The starting design is a 66-residue minibinder whose two helices lie against the strands and neighbouring loops of a cupin from a Clostridiales bacterium.

Target sequence: MDIVEYRGEDYSTVITYESWRVGLIRWAERFERIVYFERHNQTDEVFVLLCGEATLYIADEELNVTEYKMERGILYNVRRAEWHAITLLRDALVMVVENADTTTENSDYVYPDGSPVK

Starting binder: NEEAEEEYQRLMQRLMIFLVNMMEQLQRMREAGEDDDEEYEKLLRDFSEALRIMLSDIDAAEKKRQ

The two are predicted to dock like this:
Amino acid sequence: MDIVEYRGEDYSTVITYESWRVGLIRWAERFERIVYFERHNQTDEVFVLLCGEATLYIADEELNVTEYKMERGILYNVRRAEWHAITLLRDALVMVVENADTTTENSDYVYPDGSPVK
Amino acid sequence: NEEAEEEYQRLMQRLMIFLVNMMEQLQRMREAGEDDDEEYEKLLRDFSEALRIMLSDIDAAEKKRQ
């Protein structure tokens, strides 16, 4: 088991194993409200609430949003290419599992009004 | 305390490995075209039940170590 820490400010990779990496999301200013939606085109991505309060947002192709206030003990599997975003309260800790090959090059980003993120 | 910290770390590691194994299984089902049937949904529910148990154990260990 290999442990590697990424410095993505508000996302820390805890472990990378074969095809998957496990990370932790902690509160940062960008998680106070939705800034943009993202989608990862390689595989699903799973979110699990470890403590505190967080809300997961799933958007359709027209960017109509469904909110899921996260509950402990629920697996939030975001399907490949599903638009999503997450907000956290300051005490939140969220574990995420995603494909280890996920990059900005195989992901898309869009503002809530539908304009592209550059 | 040290014993509670070791238990917390062990349980967190088990959770991470559990989730990795789950994602691998879900990905294999997707590649085989089986991710839209009732078996897929049942698997997610079974994983969720296991998750609840693991989180309960982690909660107990976390309270002791703090």
């Amino acid at each position: 088991m290999d442990i590697v820490e990424y410095r993505g400010e508000d996302y820390s990779t805890v472990i990378t194993y074969e095809s998957w990496r496990v990370g932790l999301i902690r509160w940062a200013e960008r998680f106070e409200r939705i800034v943009y939606f993202e989608r990862h085109n390689q595989t699903d991505e799973v979110f699990v609430l470890l403590c505190g309060e967080a809300t997961l947002y799933i958007a359709d192709e027209e960017l109509n949003v469904t909110e899921y206030k996260m509950e402990r003990g629920i697996l939030y599997n975001v399907r490949r290419a599903e638009w999503h975003a997450i907000t956290l309260l300051r005490d939140a800790l969220v574990m995420v599992v995603e494909n280890a090959d996920t990059t900005t090059e195989n992901s898309d980003y869009v503002y809530p009004d539908g304009s592209p993120v550059k | 305390n040290e014993e509670a910290e070791e238990e917390y770390q062990r349980l967190m590691q088990r959770l991470m490995i559990f989730l990795v194994n789950m994602m691998e299984q879900l990905q294999r089902m997707r590649e085989a075209g089986e991710d839209d049937d009732e078996e897929y949904e049942k698997l997610l529910r079974d994983f969720s039940e296991a998750l609840r148990i693991m989180l309960s154990d982690i909660d107990a260990a976390e309270k002791k170590r703090q």

All structures and binding outcomes described here are computed, not measured.

On the binder's first helix, Met16, Leu19 and Met23 cover a largely hydrophobic surface that includes target Trp20, Val22, Val48, Met95 and Val97. The second helix runs along the target loop from Arg72 to Leu75. Each round mutates the best design so far and is judged against it.

In round 1, what is the effect on binding of Leu15 to Ser, Met23 to Trp, Tyr40 to Arg and Leu51 to Met?

Prediction: Neutral; binding is essentially unaltered, and the starting design stays. Ser15 nearly lets go of target Met95, and Met51 misses target Val48 and Ile74. Trp23 trades target Asp44 and Glu45 for Glu98 and Asn99, while Arg40 loses tyrosine's hydrogen bond to target Asn77. A new salt bridge between binder Asp37 and target Arg79 may help offset the losses.

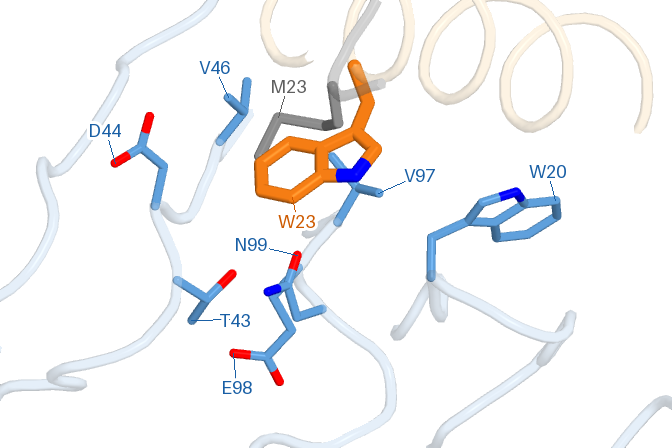
Met23 to Trp, old side chain gray and new orange, with target residues including Trp20, Val46 and Val97 in blue. Dashes in these pictures mark polar contacts in a single prediction; the discussion ignores those that don't recur across predictions.

Is round 2, with Leu15 to Trp, Asp35 to Gln, Arg52 to Ser and Asp59 to Trp, favourable or unfavourable for binding?

Prediction: Strongly unfavourable. The binder can no longer be placed reliably. Asp35 and Asp59 normally form salt bridges with target Arg79 and Arg72, so removing both charges may hurt, though the four mutations cannot be separated.

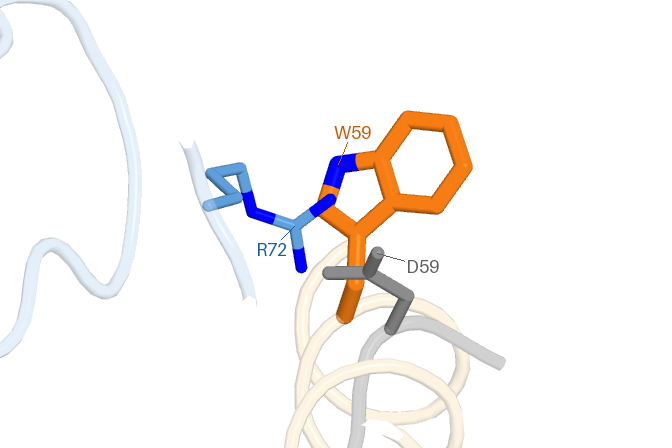
Asp59 to Trp beside target Arg72.

Does Met16 to Phe, in round 3, strengthen binding?

Prediction: No, binding gets weaker. Both side chains touch target Val14, Ile15, Val22 and Met95, so the contacts do not explain the decline. A rigid ring may fit here less comfortably than flexible methionine.

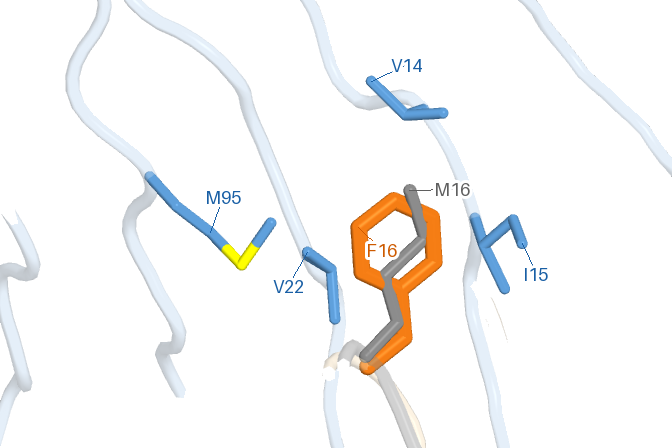
Met16 to Phe with target Val14, Ile15, Val22 and Met95.

Can the round 4 variant, with Met16 to Phe, Leu26 to Gln and Leu51 to Ile, out-bind the best design so far?

Prediction: No, it falls short. Gln26 gains a hydrogen bond to target Asn77, but Phe16 loses target Val14 and Ile51 loses target Ile74. Phe16, a setback on its own, probably contributes.

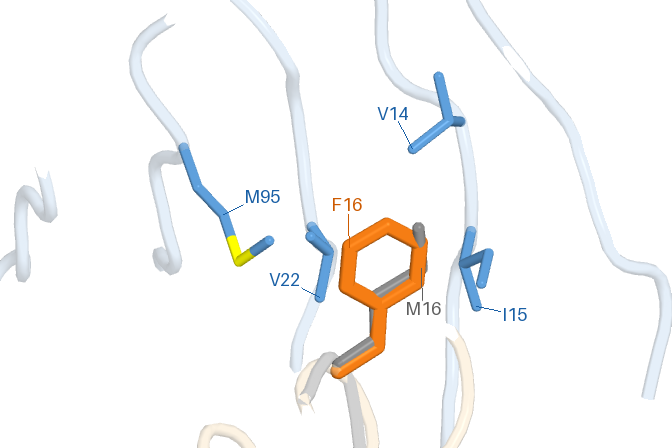
Met16 to Phe in round 4, near target Val14, Ile15, Val22 and Met95.

With Arg30 to Ile, Arg52 to Gly and Asp59 to Ser in round 5, would binding suffer?

Prediction: Yes, it would. Ile30 gives up a salt bridge to target Asp44, and Gly52 loses a hydrogen bond to the backbone of target Gly73. Ser59 holds target Arg72 by a hydrogen bond in place of a salt bridge. Glycine may also loosen the helix.

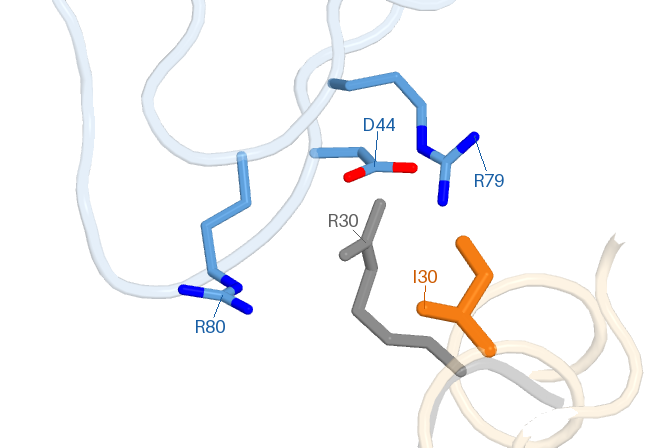
Arg30 to Ile near target Asp44, Arg79 and Arg80.

How does Leu55 to Arg affect binding in round 6?

Prediction: Unfavourably; binding suffers badly. Leu55 rests against target Arg72, and its replacement leaves no dependable bound arrangement. Putting one positive charge beside another is a plausible cause.

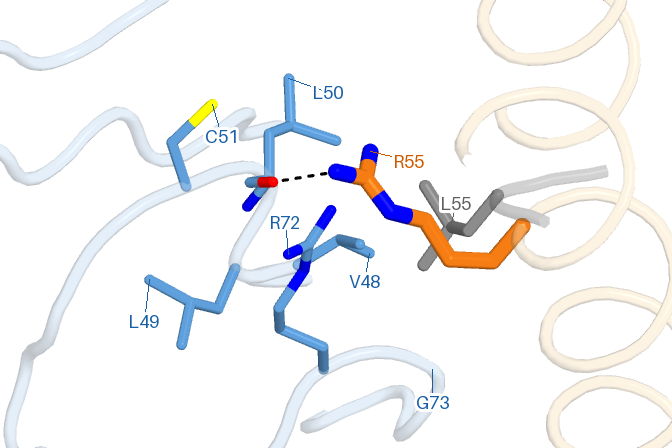
Leu55 to Arg with target Val48, Leu50, Arg72 and Gly73.

Are Leu15 to Phe, Gln27 to Phe, Tyr40 to Asn and Ser48 to Thr, in round 7, favourable or unfavourable?

Prediction: Unfavourable. Phe15 keeps target Met95 and adds Val48 and Leu50, but Phe27 loses target Thr43, and Asn40 drops tyrosine's contacts with target Asn77 and Arg79. Thr48 stays marginal. The added hydrophobic contact apparently fails to make up for the rest.

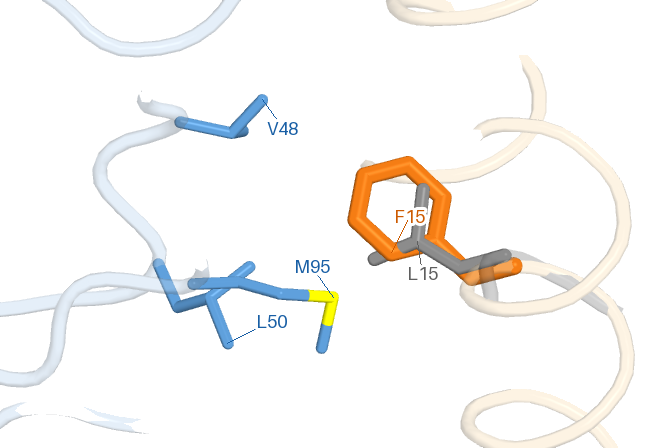
Leu15 to Phe with target Val48, Leu50 and Met95.

In round 8, does Arg30 to Ser strengthen binding?

Prediction: Yes, it does, and this becomes the best design so far. Arg30 pairs with target Asp44 but also sits near the positive target Arg79 and Arg80. Small, neutral serine only grazes that Arg79. In this setting, relief from repulsion may be worth more than the salt bridge.

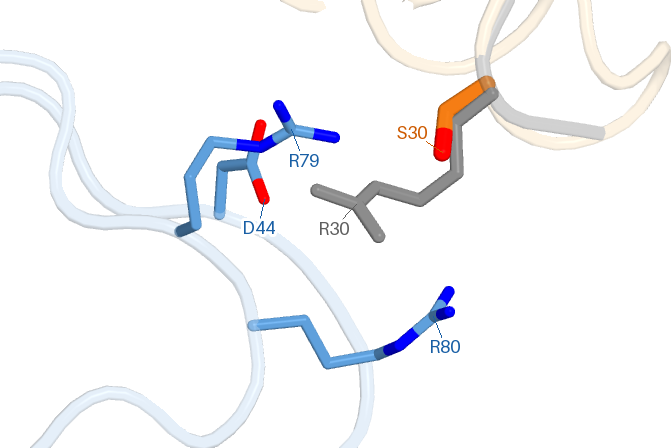
Arg30 to Ser near target Asp44, Arg79 and Arg80.

Can Val20 to Glu, in round 9, out-bind the Ser30 design?

Prediction: No, it falls far short. Binder Val20 nestles against the rings of target Tyr17 and Trp20. With glutamate, no trustworthy complex emerges, probably because burying a charge against those rings is costly.

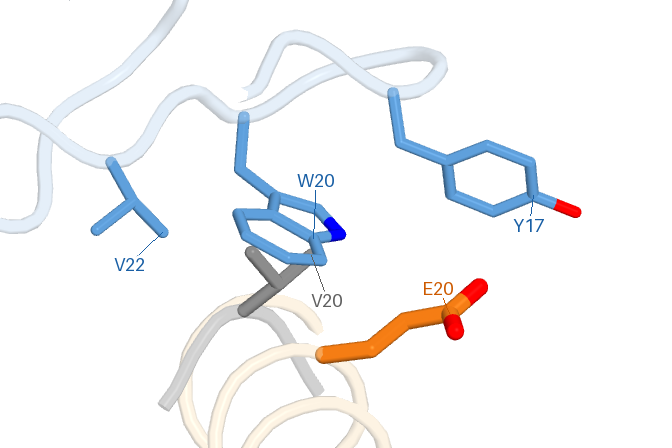
Val20 to Glu with target Tyr17, Trp20 and Val22.

Would binding suffer from Met16 to Ala, Glu24 to Gln and Phe47 to Tyr in round 10?

Prediction: No, it would improve, and all three are carried forward. Ala16 loses target Val14 but keeps Ile15, Val22 and Met95, while binder Met12 now reaches target Leu24 and Leu50. Gln24 removes a negative charge near target Glu18 and rests on target Trp20 without the former hydrogen bond. Position 47 only brushes target Leu75 either way. Less bulk and less repulsion may both help.

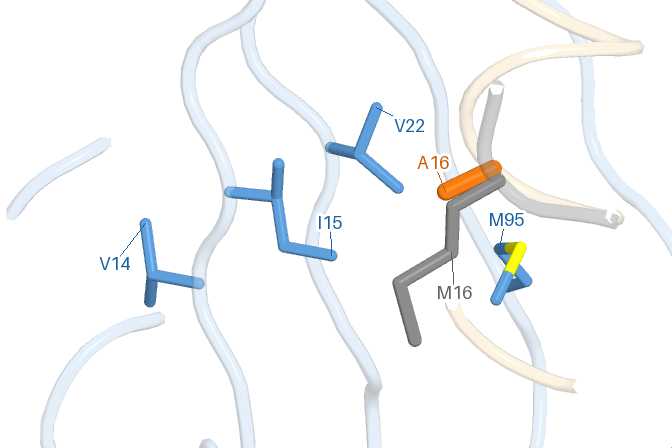
Met16 to Ala with target Val14, Ile15, Val22 and Met95.

What effect does Val20 to Ile have in round 11?

Prediction: Neutral; binding is about the same, so valine stays. Isoleucine keeps target Tyr17 and Trp20 and adds Val22. The site seems to accept a slightly larger hydrophobic group without rewarding it.

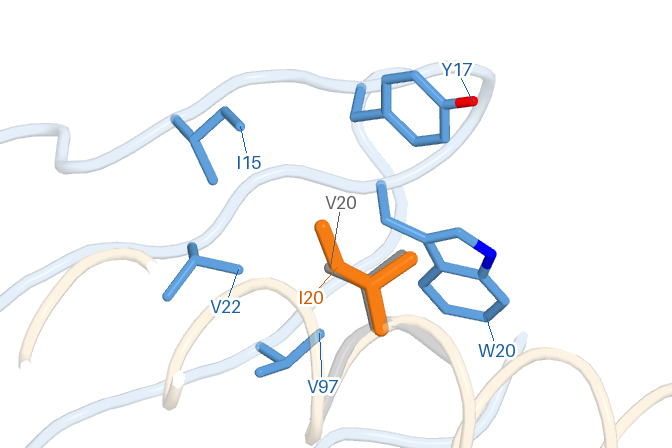
Val20 to Ile with target Tyr17, Trp20 and Val22.

Is round 12, combining Asp37 to Glu, Tyr40 to Trp, Ser48 to Ile and Arg52 to Leu, favourable or unfavourable?

Prediction: Unfavourable, by a wide margin. Beforehand, Asp37 pairs with target Arg79, Tyr40 hydrogen-bonds to target Asp44, and Arg52 to the backbone of target Gly73, while Ser48 hardly participates. Disturbing these polar links may be responsible, but the variant's placement is too uncertain to tell.

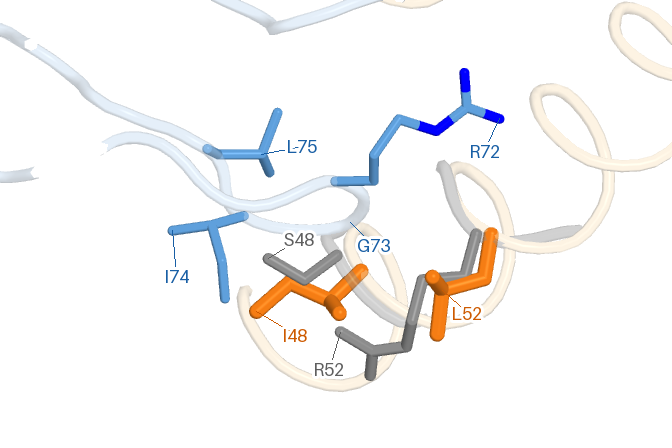
Arg52 to Leu and Ser48 to Ile along target Arg72, Gly73, Ile74 and Leu75.

Do Gln13 to Val, Ile17 to Phe, Tyr40 to Arg and Ala50 to Val strengthen binding in round 13?

Prediction: Yes, they do, and all four are kept. Phe17 lies against target Ile15 and Tyr17, where isoleucine made little contact, though binder Val20 leaves that tyrosine. Arg40 replaces the hydrogen bond to target Asp44 with a salt bridge, despite nearby target Arg79, and binder Gln24 gains a hydrogen bond to target Glu18. Val13 and Val50 make little or no contact. The ring and the charge pair are plausible contributors, but neither is tested alone.

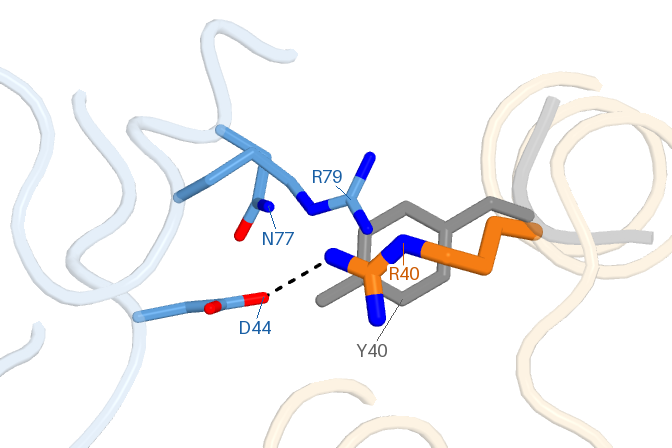
Tyr40 to Arg with target Asp44, Asn77 and Arg79.

Can the round 14 variant, with Glu5 to Lys, Leu44 to Met, Leu51 to Arg and Asp59 to Asn, out-bind the best design so far?

Prediction: No, it falls far behind. Arg51 loses target Val48 and hydrogen-bonds to the backbone of target Gly73, which binder Arg52 releases. Asn59 forfeits the salt bridge to target Arg72. Met44 keeps leucine's partners and Lys5 scarcely reaches the target, so the charge changes at 51 and 59 are the likelier causes.

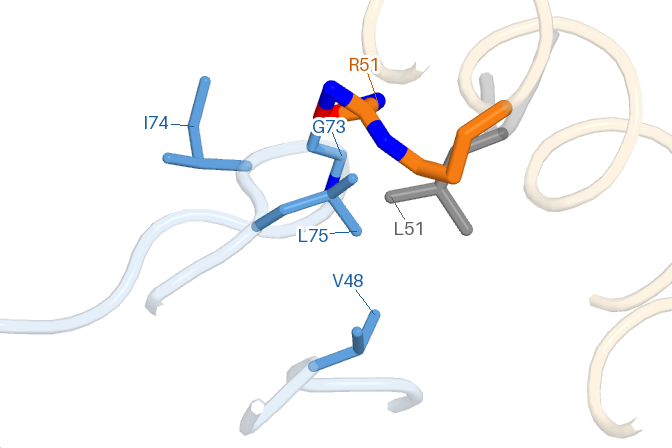
Leu51 to Arg with target Val48, Gly73, Ile74 and Leu75.

If Ala16 to Glu, Leu44 to His and Leu51 to Ala are made in round 15, does binding suffer?

Prediction: Yes, severely. Glu16 loses target Ile15 and brings a charge against target Val22 and Met95. His44 gives up target Asn77 while hydrogen-bonding to the backbone of target Leu75, and Ala51 no longer reaches target Val48 or Gly73. Together they probably spoil the hydrophobic fit.

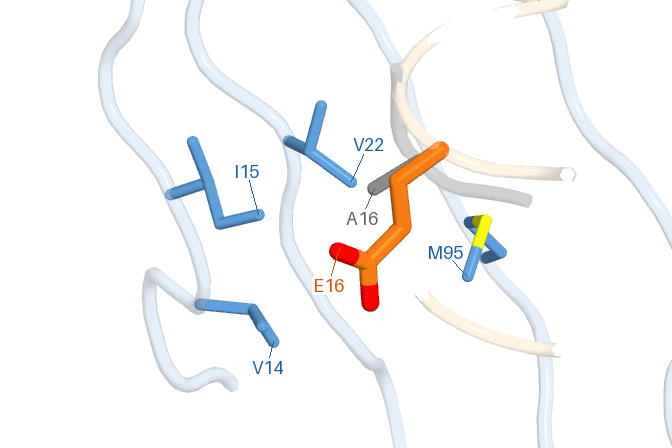
Ala16 to Glu with target Val14, Ile15, Val22 and Met95.

In round 16, what does Leu19 to Trp do to binding?

Prediction: It is highly unfavourable. Leu19 fits against target Val48, Met95 and Val97 at the heart of the interface. The tryptophan variant finds no convincing position, suggesting too little room for its double ring.

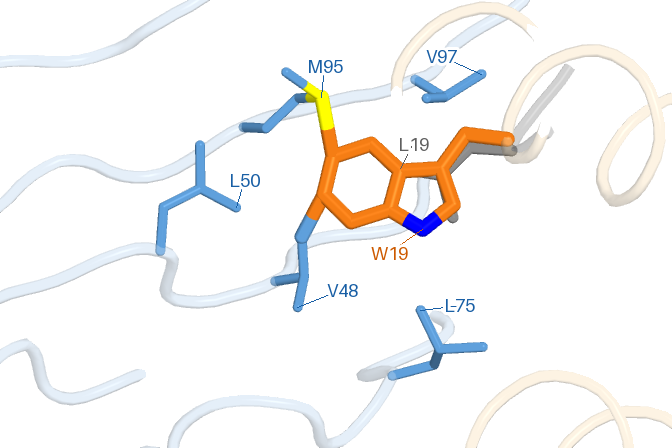
Leu19 to Trp with target Val48, Met95 and Val97.

Is Ser30 to Arg, in round 17, favourable or unfavourable?

Prediction: Neither; it looks neutral, and serine stays. Ser30 has no lasting target contact, whereas arginine hydrogen-bonds to the backbone of target Gln42 and lies against target Arg80. It no longer sits near target Asp44 or Arg79, where binder Arg40 now lies, so serine's advantage in round 8 seems to depend on its surroundings.

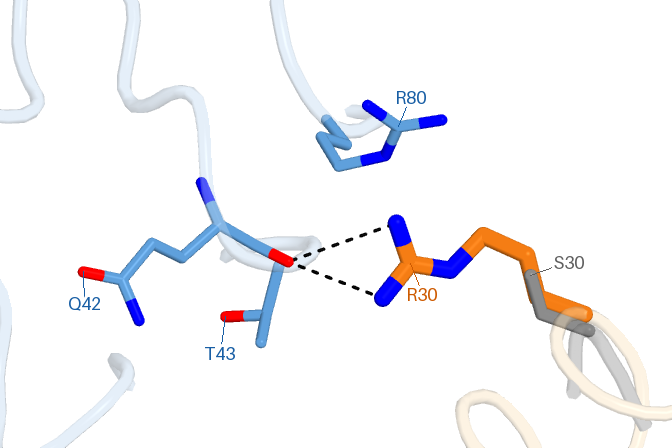
Ser30 to Arg near target Gln42, Thr43 and Arg80.

Which design comes out best overall?

The round 13 design does, with a confidently modelled interface and predicted binding far better than at the start. It carries Gln13 to Val, Met16 to Ala, Ile17 to Phe, Glu24 to Gln, Arg30 to Ser, Tyr40 to Arg, Phe47 to Tyr and Ala50 to Val.

Final binder: NEEAEEEYQRLMVRLAFFLVNMMQQLQRMSEAGEDDDEEREKLLRDYSEVLRIMLSDIDAAEKKRQ

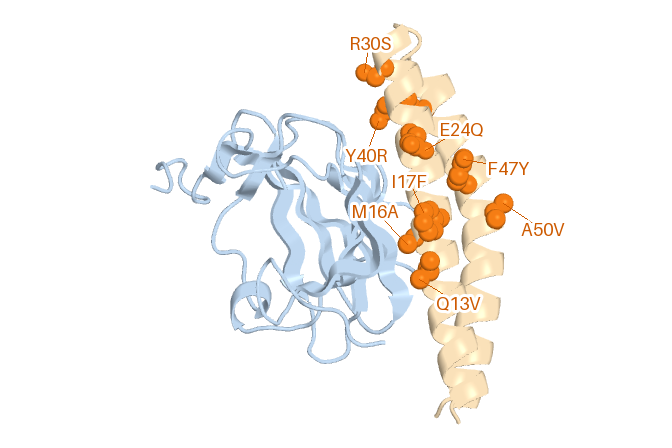
The final complex, target pale blue and binder pale orange, with side chains that differ from the start as orange spheres.

What does this target want from a binder?

The predictions favour a hydrophobic centre of modestly sized side chains: binder Ala16, Leu19, valine or isoleucine at 20, and Met23 over the target's strands, flanked by Met12 and Phe17. Binder leucines at 44, 51 and 55 follow the target from Arg72 to Asn77.

Around that centre they favour matched polar groups: Asp59 for target Arg72, Asp37 for target Arg79, Arg40 for target Asp44, Arg52 for the backbone of target Gly73, and neutral Gln24 beside target Glu18. Support for these comes only from combined mutations.

They disfavour large rings at binder positions 16 and 19, glutamate at 20 and arginine at 55, and probably also glutamate at 16 and arginine at 51.